Interviewer: The site includes a glycine in the short loop between a strand and a helix, its backbone open to a partner. It belongs to a FeoA-like ferrous iron transporter domain protein from Thermoprotei, and our binder is a nanobody.

The target sequence is: MIPLSTAQEGSLVRVVNVMSGKGLMLRLAELGITPGSIVRVVKVFGSGPILLDVKGSRIAIGRGAAMKIFVEVIGGER

The starting nanobody is: QVQLVESGGGLVQAGGSLRLSCAASGRTSSLDNIGWFRQAPGKEREIVGAILLGSGETYYADSVRGRVTISRDYAQNTVYLQMNSLKPEDTAVYYCAASRTHPFIIALREKAFDYWGQGTQVTVSS

Structure prediction before any mutation:
């Protein structure tokens, strides 16, 4: 498994764990980002945020959150 | 309560530039995001871009990427939208908005923003 902050643009990932405090964990869960969730990495903006697709919704997260979300890559670019 | 006041709108010729300002006052310590939205006549309000106040990370909509920059002035509690290479299709009312979502999550959707300014008109003539 890898931090989401290191996932390549276009990858399809499954969330394995969120290693954060309860505040970030709760907000991510409200957005559909919990262990077991399938997430597509849509765009990686260099040193900036990571754009995700979660069940058809676009969600941008900062690197601070992305480094605390651990995923396994289950597919590639579509 | 948080108050947001936009300024810097006006009439500009195509190809020109404008800088919009969003001044925030009140209980601003809980804000996580400032976003810029616009609404053209007959269209729905759309995101232009947003800044995550803690990290300075920015997001820009594809329609404006490369032509706009969001920056902030910590001392003045103000966020700017610099717009370059303006086109007639950029004509709209521009709004700043603030979100209390989370310091690491960039709010992209209108409904995620808790506070809104009154708007400032930008008109780009051909």
């Amino acid at each position: 498994m890898i931090p989401l902050s290191t996932a390549q643009e276009g990858s399809l990932v499954r969330v394995v764990n969120v290693m954060s405090g309860k505040g970030l964990m709760l907000r991510l869960a409200e957005l559909g980002i919990t262990p077991g969730s399938i997430v597509r990495v849509v765009k990686v903006f260099g040193s900036g945020p990571i754009l995700l697709d979660v069940k058809g919704s676009r969600i941008a997260i900062g690197r601070g959150a992305a480094m605390k979300i651990f995923v396994e890559v289950i597919g590639g670019e579509r | 309560q948080v108050q947001l006041v936009e300024s810097g709108g006006g009439l500009v010729q195509a190809g020109g530039s404008l800088r919009l300002s969003c001044a925030a006052s009140g209980r601003t310590s809980s804000l996580d995001n400032i976003g810029w939205f616009r609404q053209a006549p007959g269209k729905e309000r759309e995101i232009v871009g947003a800044i995550l106040l803690g990290s300075g990370e920015t997001y820009y909509a594809d329609s404006v990427r490369g032509r706009v920059t969001i920056s902030r002035d910590y001392a003045q509690n103000t966020v700017y939208l610099q717009m370059n290479s303006l086109k007639p299709e950029d004509t709209a009312v521009y709004y700043c908005a603030a979100s209390r979502t989370h310091p690491f999550i960039i709010a992209l959707r209108e409904k995620a923003f808790d506070y809104w300014g009154q708007g400032t008109q930008v008109t780009v003539s051909s």

How do they meet?

Designer: Every structure and binding effect here is predicted, not measured. Numbering runs sequentially along each chain, without an antibody scheme. That glycine is target G62. The binder's CDR3 hydrogen-bonds to its backbone and that of A60, and lies against the target's helical L24, R27 and L31. CDR2 reaches target F45, G48 and R63.

Interviewer: The first candidate is L52S/F104Y/L108Q. Binder L52 grazes target G62, F104 bonds to G62's backbone and rests on G64 and A65, and L108 contacts target I59 and A60. Does it improve complementarity?

Designer: No, predicted binding is far worse, and no reliable pose emerges. Making both leucines polar may sacrifice nonpolar contact, but the replacements can't be judged separately.

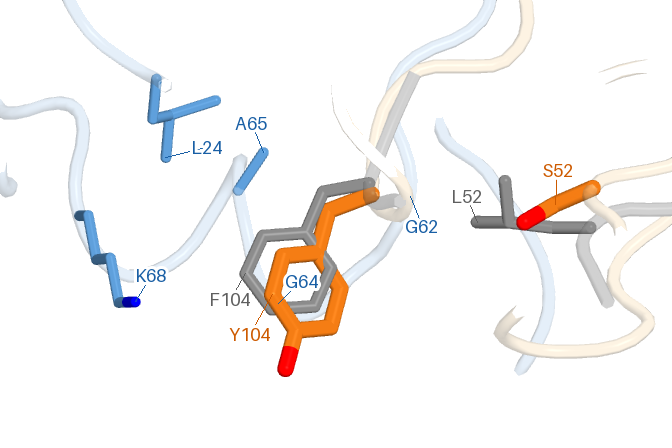
F104Y and L52S near target G62, G64 and A65, with old side chains gray, new ones orange and target residues blue. Each close-up shows one of several predicted models, with close polar atoms joined by dashes; some don't hold up in repeat predictions, and the text doesn't count them.

Interviewer: Binder E57 lies against target G48, G62 and R63, hydrogen-bonding to R63's backbone. Is the target predicted to be bound less tightly after L52I/E57L?

Designer: Yes, far less tightly in the prediction, with no dependable pose. Leucine's side chain can't accept a hydrogen bond, which may matter, though position 52 changes too.

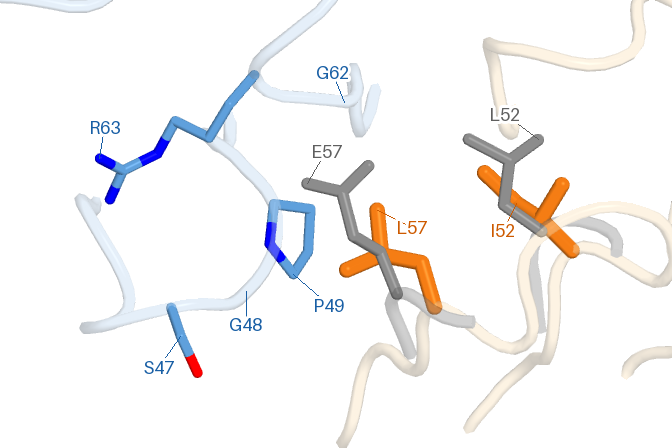
E57L and L52I beside target G48, G62 and R63.

Interviewer: Binder Y59 rests on target F45. What happens to predicted binding if we go with L52K/Y59R?

Designer: It is predicted to get much weaker, and the model can't settle on a placement. Added positive charges probably suit neither F45 nor a site already rich in arginine and lysine.

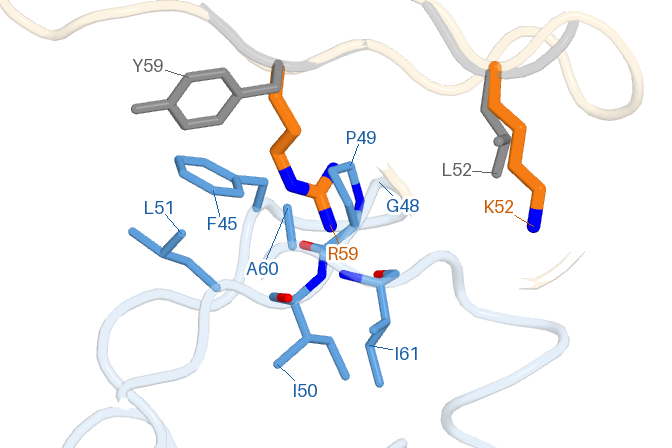
Y59R and L52K laid onto the earlier design's pose, near target F45, P49 and L51.

Interviewer: Binder S29, in CDR1, and A107, in CDR3, have no lasting target contact. Does S29F/A107E improve the fit?

Designer: Yes, predicted binding improves, and this becomes the parent sequence. E107 reaches target L31 while F29 stays clear. Binder L108 gains a backbone hydrogen bond with target R58, although it and I106 lose packing on A60, and I106 on P49. CDR3 may be better seated, but neither replacement is tested alone.

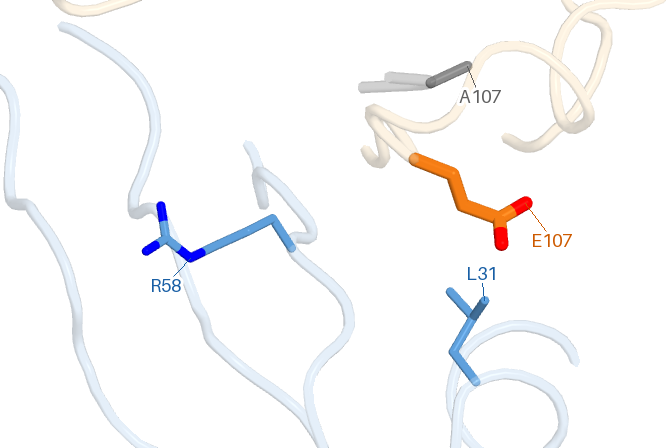
A107E with target L31 and R58.

Interviewer: Is the target expected to be held less tightly after E57D/F104W/E107Q? Those binder positions touch target G62 and R63, the stretch around G64, and L31, respectively.

Designer: Yes, a large loss is predicted, without a credible pose. Aspartate may fall short of R63's backbone, or tryptophan may crowd the start of the helix.

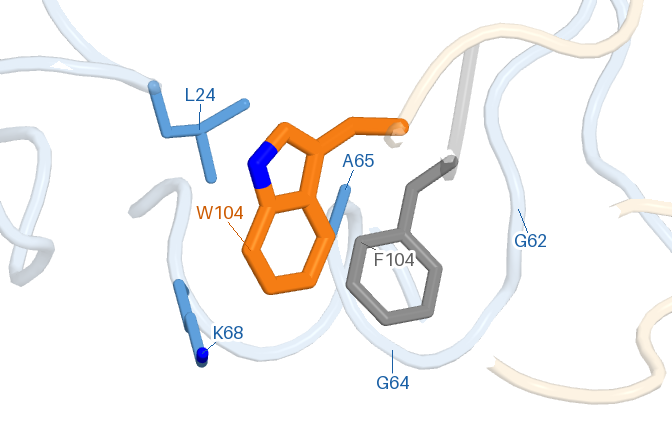
F104W near target L24, G62, G64 and A65.

Interviewer: What happens with E57Y alone, at the glutamate that bonds to target R63?

Designer: Predicted binding gets much weaker, and the pose becomes uncertain. This isolates position 57: glutamate's reach and charge seem to suit that loop in a way a bulky ring doesn't.

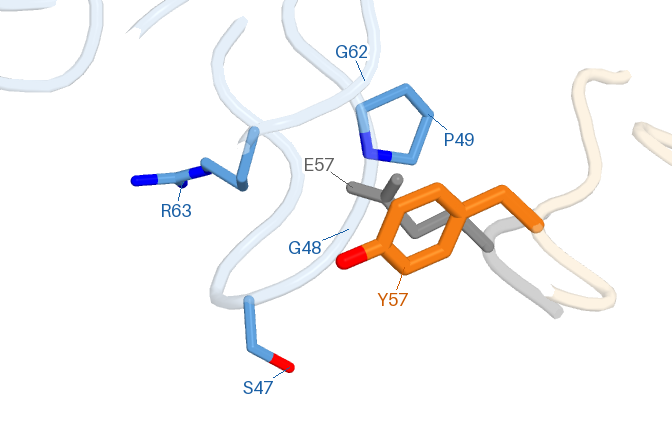
E57Y beside target G48, G62 and R63.

Interviewer: Binder L52 still skims target G62, and R109 just brushes target S57. Does L52I/R109Y improve complementarity?

Designer: No, modelled binding worsens. I52 touches as lightly as leucine, and Y109 makes no lasting contact. Binder L108 loses its backbone bond with target R58, and T101 its packing on R27, so CDR3 may have shifted.

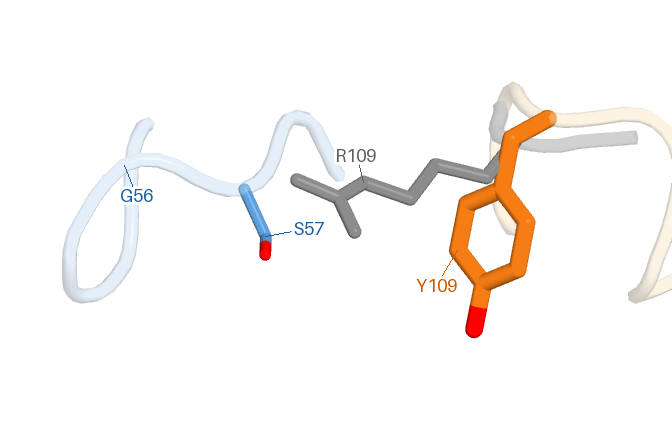
R109Y near target G56 and S57.

Interviewer: In the parent sequence, Y59 covers target F45 and L51, while L108 lies against target R58 and bonds to its backbone. Will modelled binding be looser after Y59F/L108Y?

Designer: Yes, much looser by prediction, with no trustworthy pose. Tyrosine may be too bulky at 108, or the hydroxyl at 59 may matter; this pair can't tell us which.

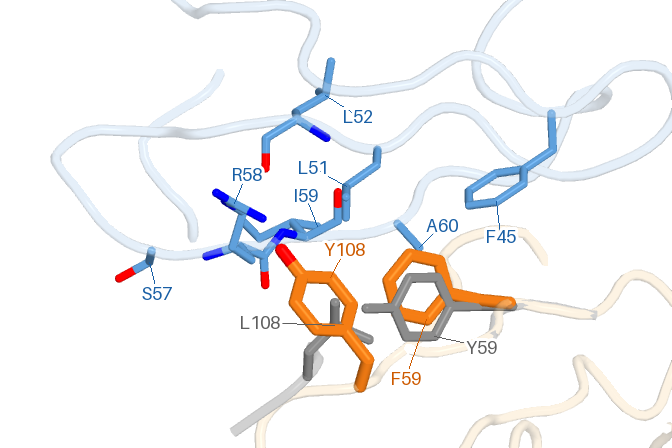
L108Y and Y59F laid onto the earlier design's pose, near target F45, L51 and R58.

Interviewer: And if we go with E57R/L108R, replacing the binder residues that bond to target R63 and R58?

Designer: Binding is expected to get far weaker, and no convincing pose appears. Each new arginine would sit near a target arginine, so repulsion is plausible.

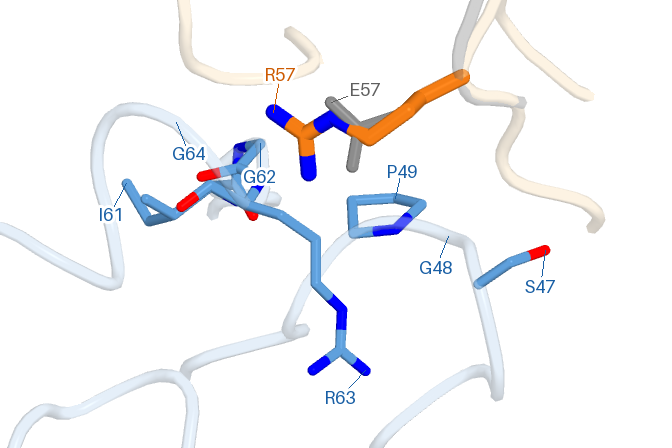
E57R laid onto the earlier design's pose, near target G48, G62 and R63.

Interviewer: Binder T58, in CDR2, only grazes target P49. Does T58A improve the interface?

Designer: Yes, computed binding improves, so we carry it forward. A58 lightly touches target F45 and P49, while binder T101 stops packing on R27. A smaller side chain may let CDR2 settle, but the contacts hardly explain the gain.

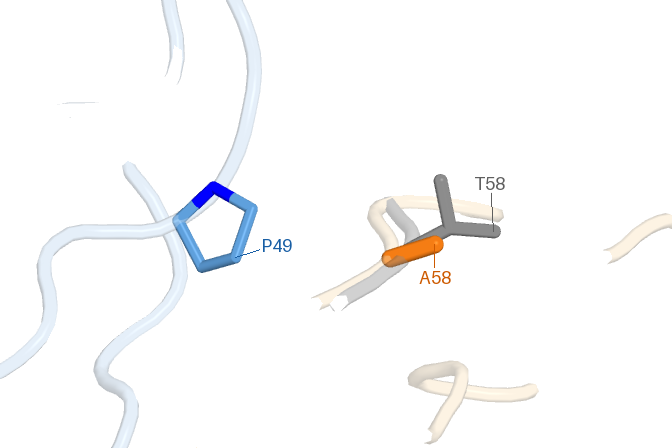
T58A beside target P49.

Interviewer: Is the target predicted to be bound less tightly after Y59D/F104E? The tyrosine covers target F45 and L51, and the phenylalanine sits on G64 and A65.

Designer: Yes, far less tightly, the prediction says. E104 keeps the backbone bond with target G62 and adds a salt bridge to K68, but D59 contacts target A60 instead of F45 and L51. Binder D62 swaps its salt bridge from target K43 to R58, and binder R109 approaches the like-charged R27. Uncovering the hydrophobic patch may outweigh the new charge pair.

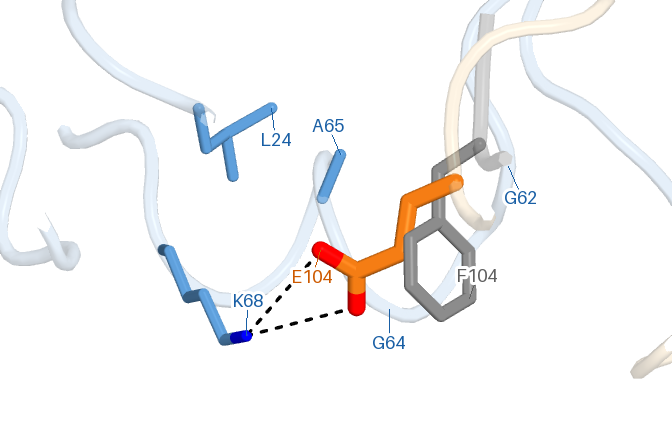
F104E near target G62, A65 and K68.

Interviewer: What happens with L52F/F104E, starting from that same phenylalanine and the leucine that skims target G62?

Designer: Predicted binding improves, giving a new parent sequence. F52 spreads over target P49, A60 and G62. E104 keeps the G62 bond and adds one to target A65's backbone, though binder T101 loses its bond to R27. The ring probably fills spare space, and a carboxylate suits the free backbone amides at a helix's start. It also casts suspicion on Y59D in the previous candidate.

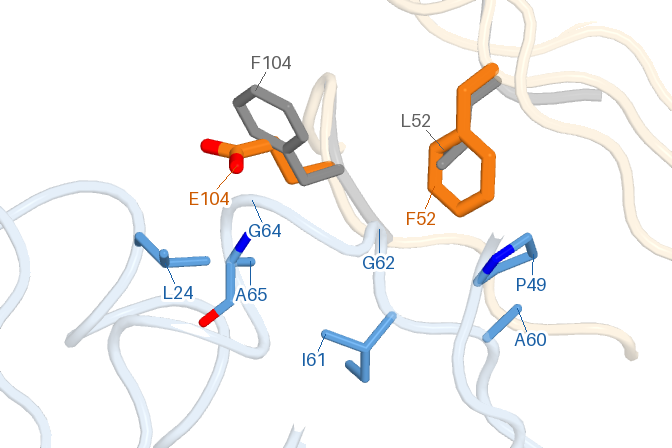
F104E and L52F with target P49, A60, G62 and A65.

Interviewer: Does F52E, replacing that ring over target P49, A60 and G62, improve complementarity?

Designer: No, modelled binding is far worse. E52 has no lasting contact, and binder E57 comes off target G48 and P49. A salt bridge from E104 to target K68 appears but doesn't compensate. This largely nonpolar spot seems a poor home for a charge.

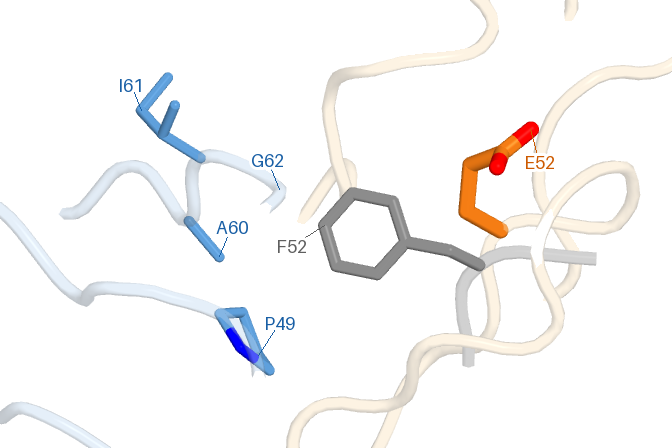
F52E near target P49, A60, I61 and G62.

Interviewer: Binder G54 in CDR2, and S99 and K111 in CDR3, make no consistent target contact. Will computed binding be less tight after G54R/S99G/K111E?

Designer: No, it is predicted to be tighter, and the parent sequence takes all three. None contacts the target steadily, yet F52 reaches target I61, L108 reaches L51, and T101 regains its backbone bond to R27. The effect may come through loop shape, with no single replacement earning the credit.

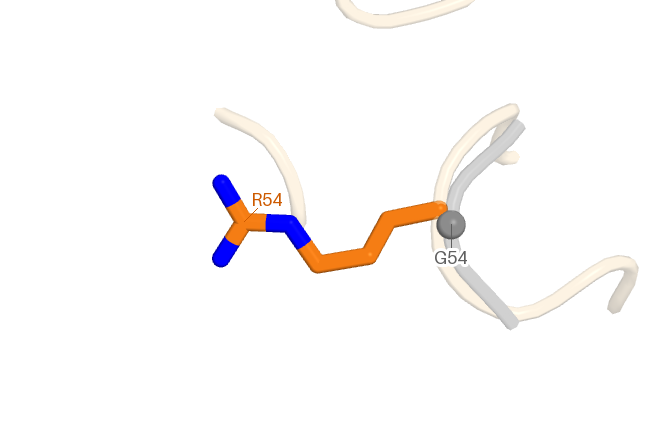
G54R, with no target residue close enough to be drawn.

Interviewer: F52 now spans target P49 and A60 through G62, and E104 bonds to the backbones of G62 and A65. What happens if we go with F52L/E104Q?

Designer: Nothing really; predicted binding is roughly unchanged, so the parent sequence stays. L52 merely grazes G62, but Q104 keeps those bonds and adds one to target G64's backbone. The changes may offset each other, and position 104 apparently needs no charge.

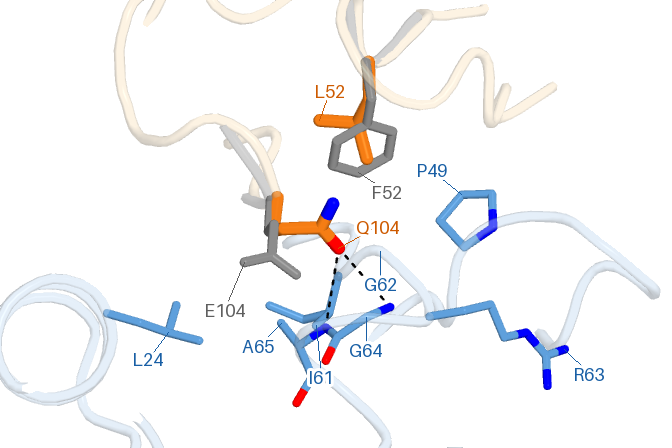
E104Q and F52L with target P49, G62, G64 and A65.

Interviewer: Binder T101 rests on target R27 and bonds to it through its own backbone, while R100 and D114 have no regular contact. Does R100T/T101G/D114A improve the fit?

Designer: No, computed binding is about the same, and we keep the parent sequence. G101 only brushes R27, and T100 and A114 stay clear. That R27 bond appears dispensable here.

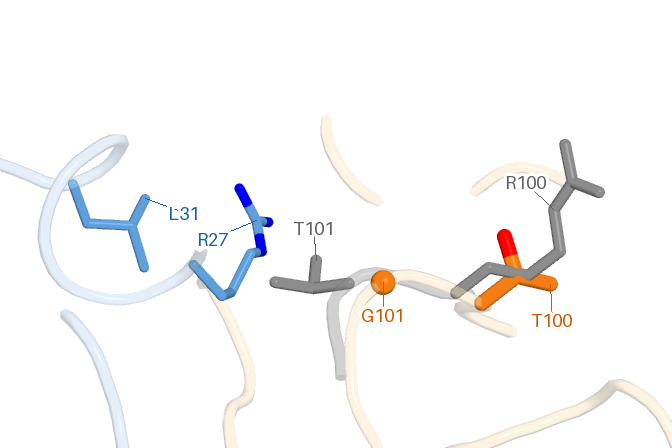
T101G and R100T near target R27 and L31.

Interviewer: Is the target expected to be bound less tightly after F52V/I106M/E107R? Besides the ring over target P49, that replaces I106, backbone-bonded to target A60, and E107, on L31.

Designer: Yes, much less tightly in the prediction, which finds no reliable pose. Valine would cover less surface, and R107 could be repelled by nearby target arginines, but the causes are entangled.

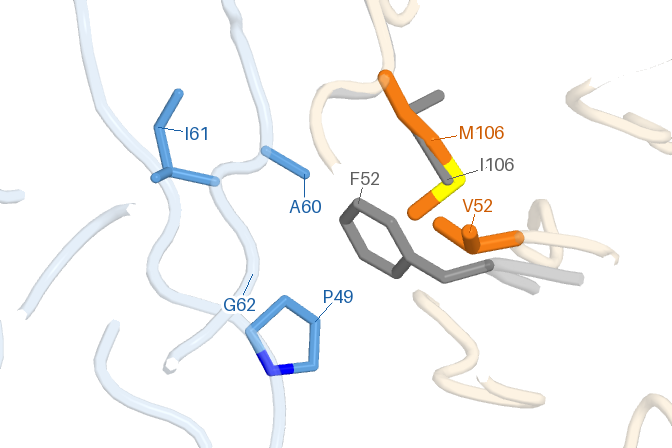
F52V and I106M near target P49, A60, I61 and G62.

Interviewer: What happens with F52L/T101N/E107A, at the binder's contacts with the target's P49 patch, R27 and L31?

Designer: Predicted binding gets much weaker. N101 hydrogen-bonds to R27, but L52 just skims target G62, A107 barely reaches L31 and R58, and binder L108 trades target L51 for A60. Since F52L was tolerated alongside E104Q, the loss may come from the other replacements or from the combination.

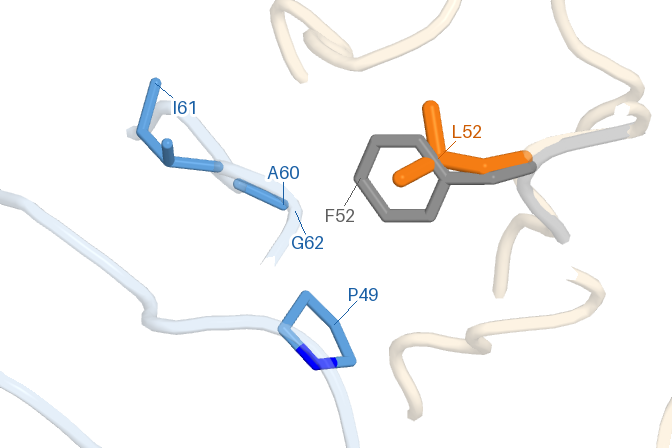
F52L near target P49, A60, I61 and G62.

Interviewer: Which design comes out best overall?

Designer: The one carrying S29F/L52F/G54R/T58A/S99G/F104E/A107E/K111E. It is predicted to bind far better than the start, with a confidently modelled interface.

Its sequence is: QVQLVESGGGLVQAGGSLRLSCAASGRTFSLDNIGWFRQAPGKEREIVGAIFLRSGEAYYADSVRGRVTISRDYAQNTVYLQMNSLKPEDTAVYYCAAGRTHPEIIELREEAFDYWGQGTQVTVSS

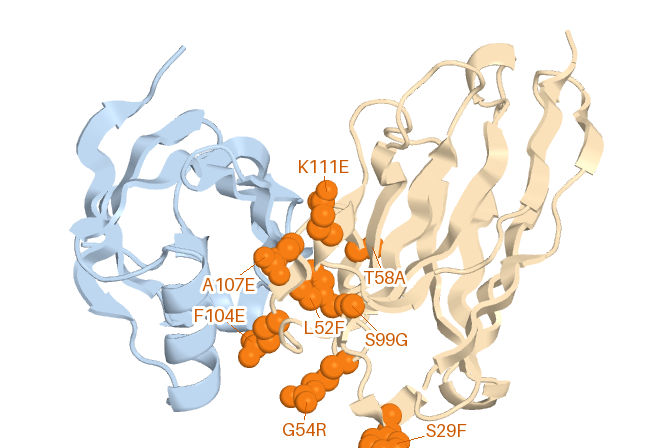
The whole final complex, target pale blue and binder pale orange, with side chains that differ from the start as orange spheres.

Interviewer: So what does this target want from a binder?

Designer: The predictions favor a CDR3 whose backbone pairs with the target's: binder 104 with G62, 106 with A60, and 108 with R58. Binder H102 and I105 cover the helix around target L24 and R27, with E107 on L31 and L108 on L51. At 104, glutamate or glutamine can bond to the start of the helix at target A65.

In CDR2, they favor phenylalanine at 52 over target P49 and A60, though leucine can serve, then glutamate at 57 for target R63's backbone, a small alanine at 58, and tyrosine at 59 over target F45 and L51. Framework D62 pairs with target K43.

They argue against replacing binder E57 or putting a charge at 52. Less certainly, since those replacements come in combinations, they disfavor changing Y59 or L108 and adding positive charge facing the target's arginines. A new salt bridge to target K68 doesn't make up for lost nonpolar packing in these predictions.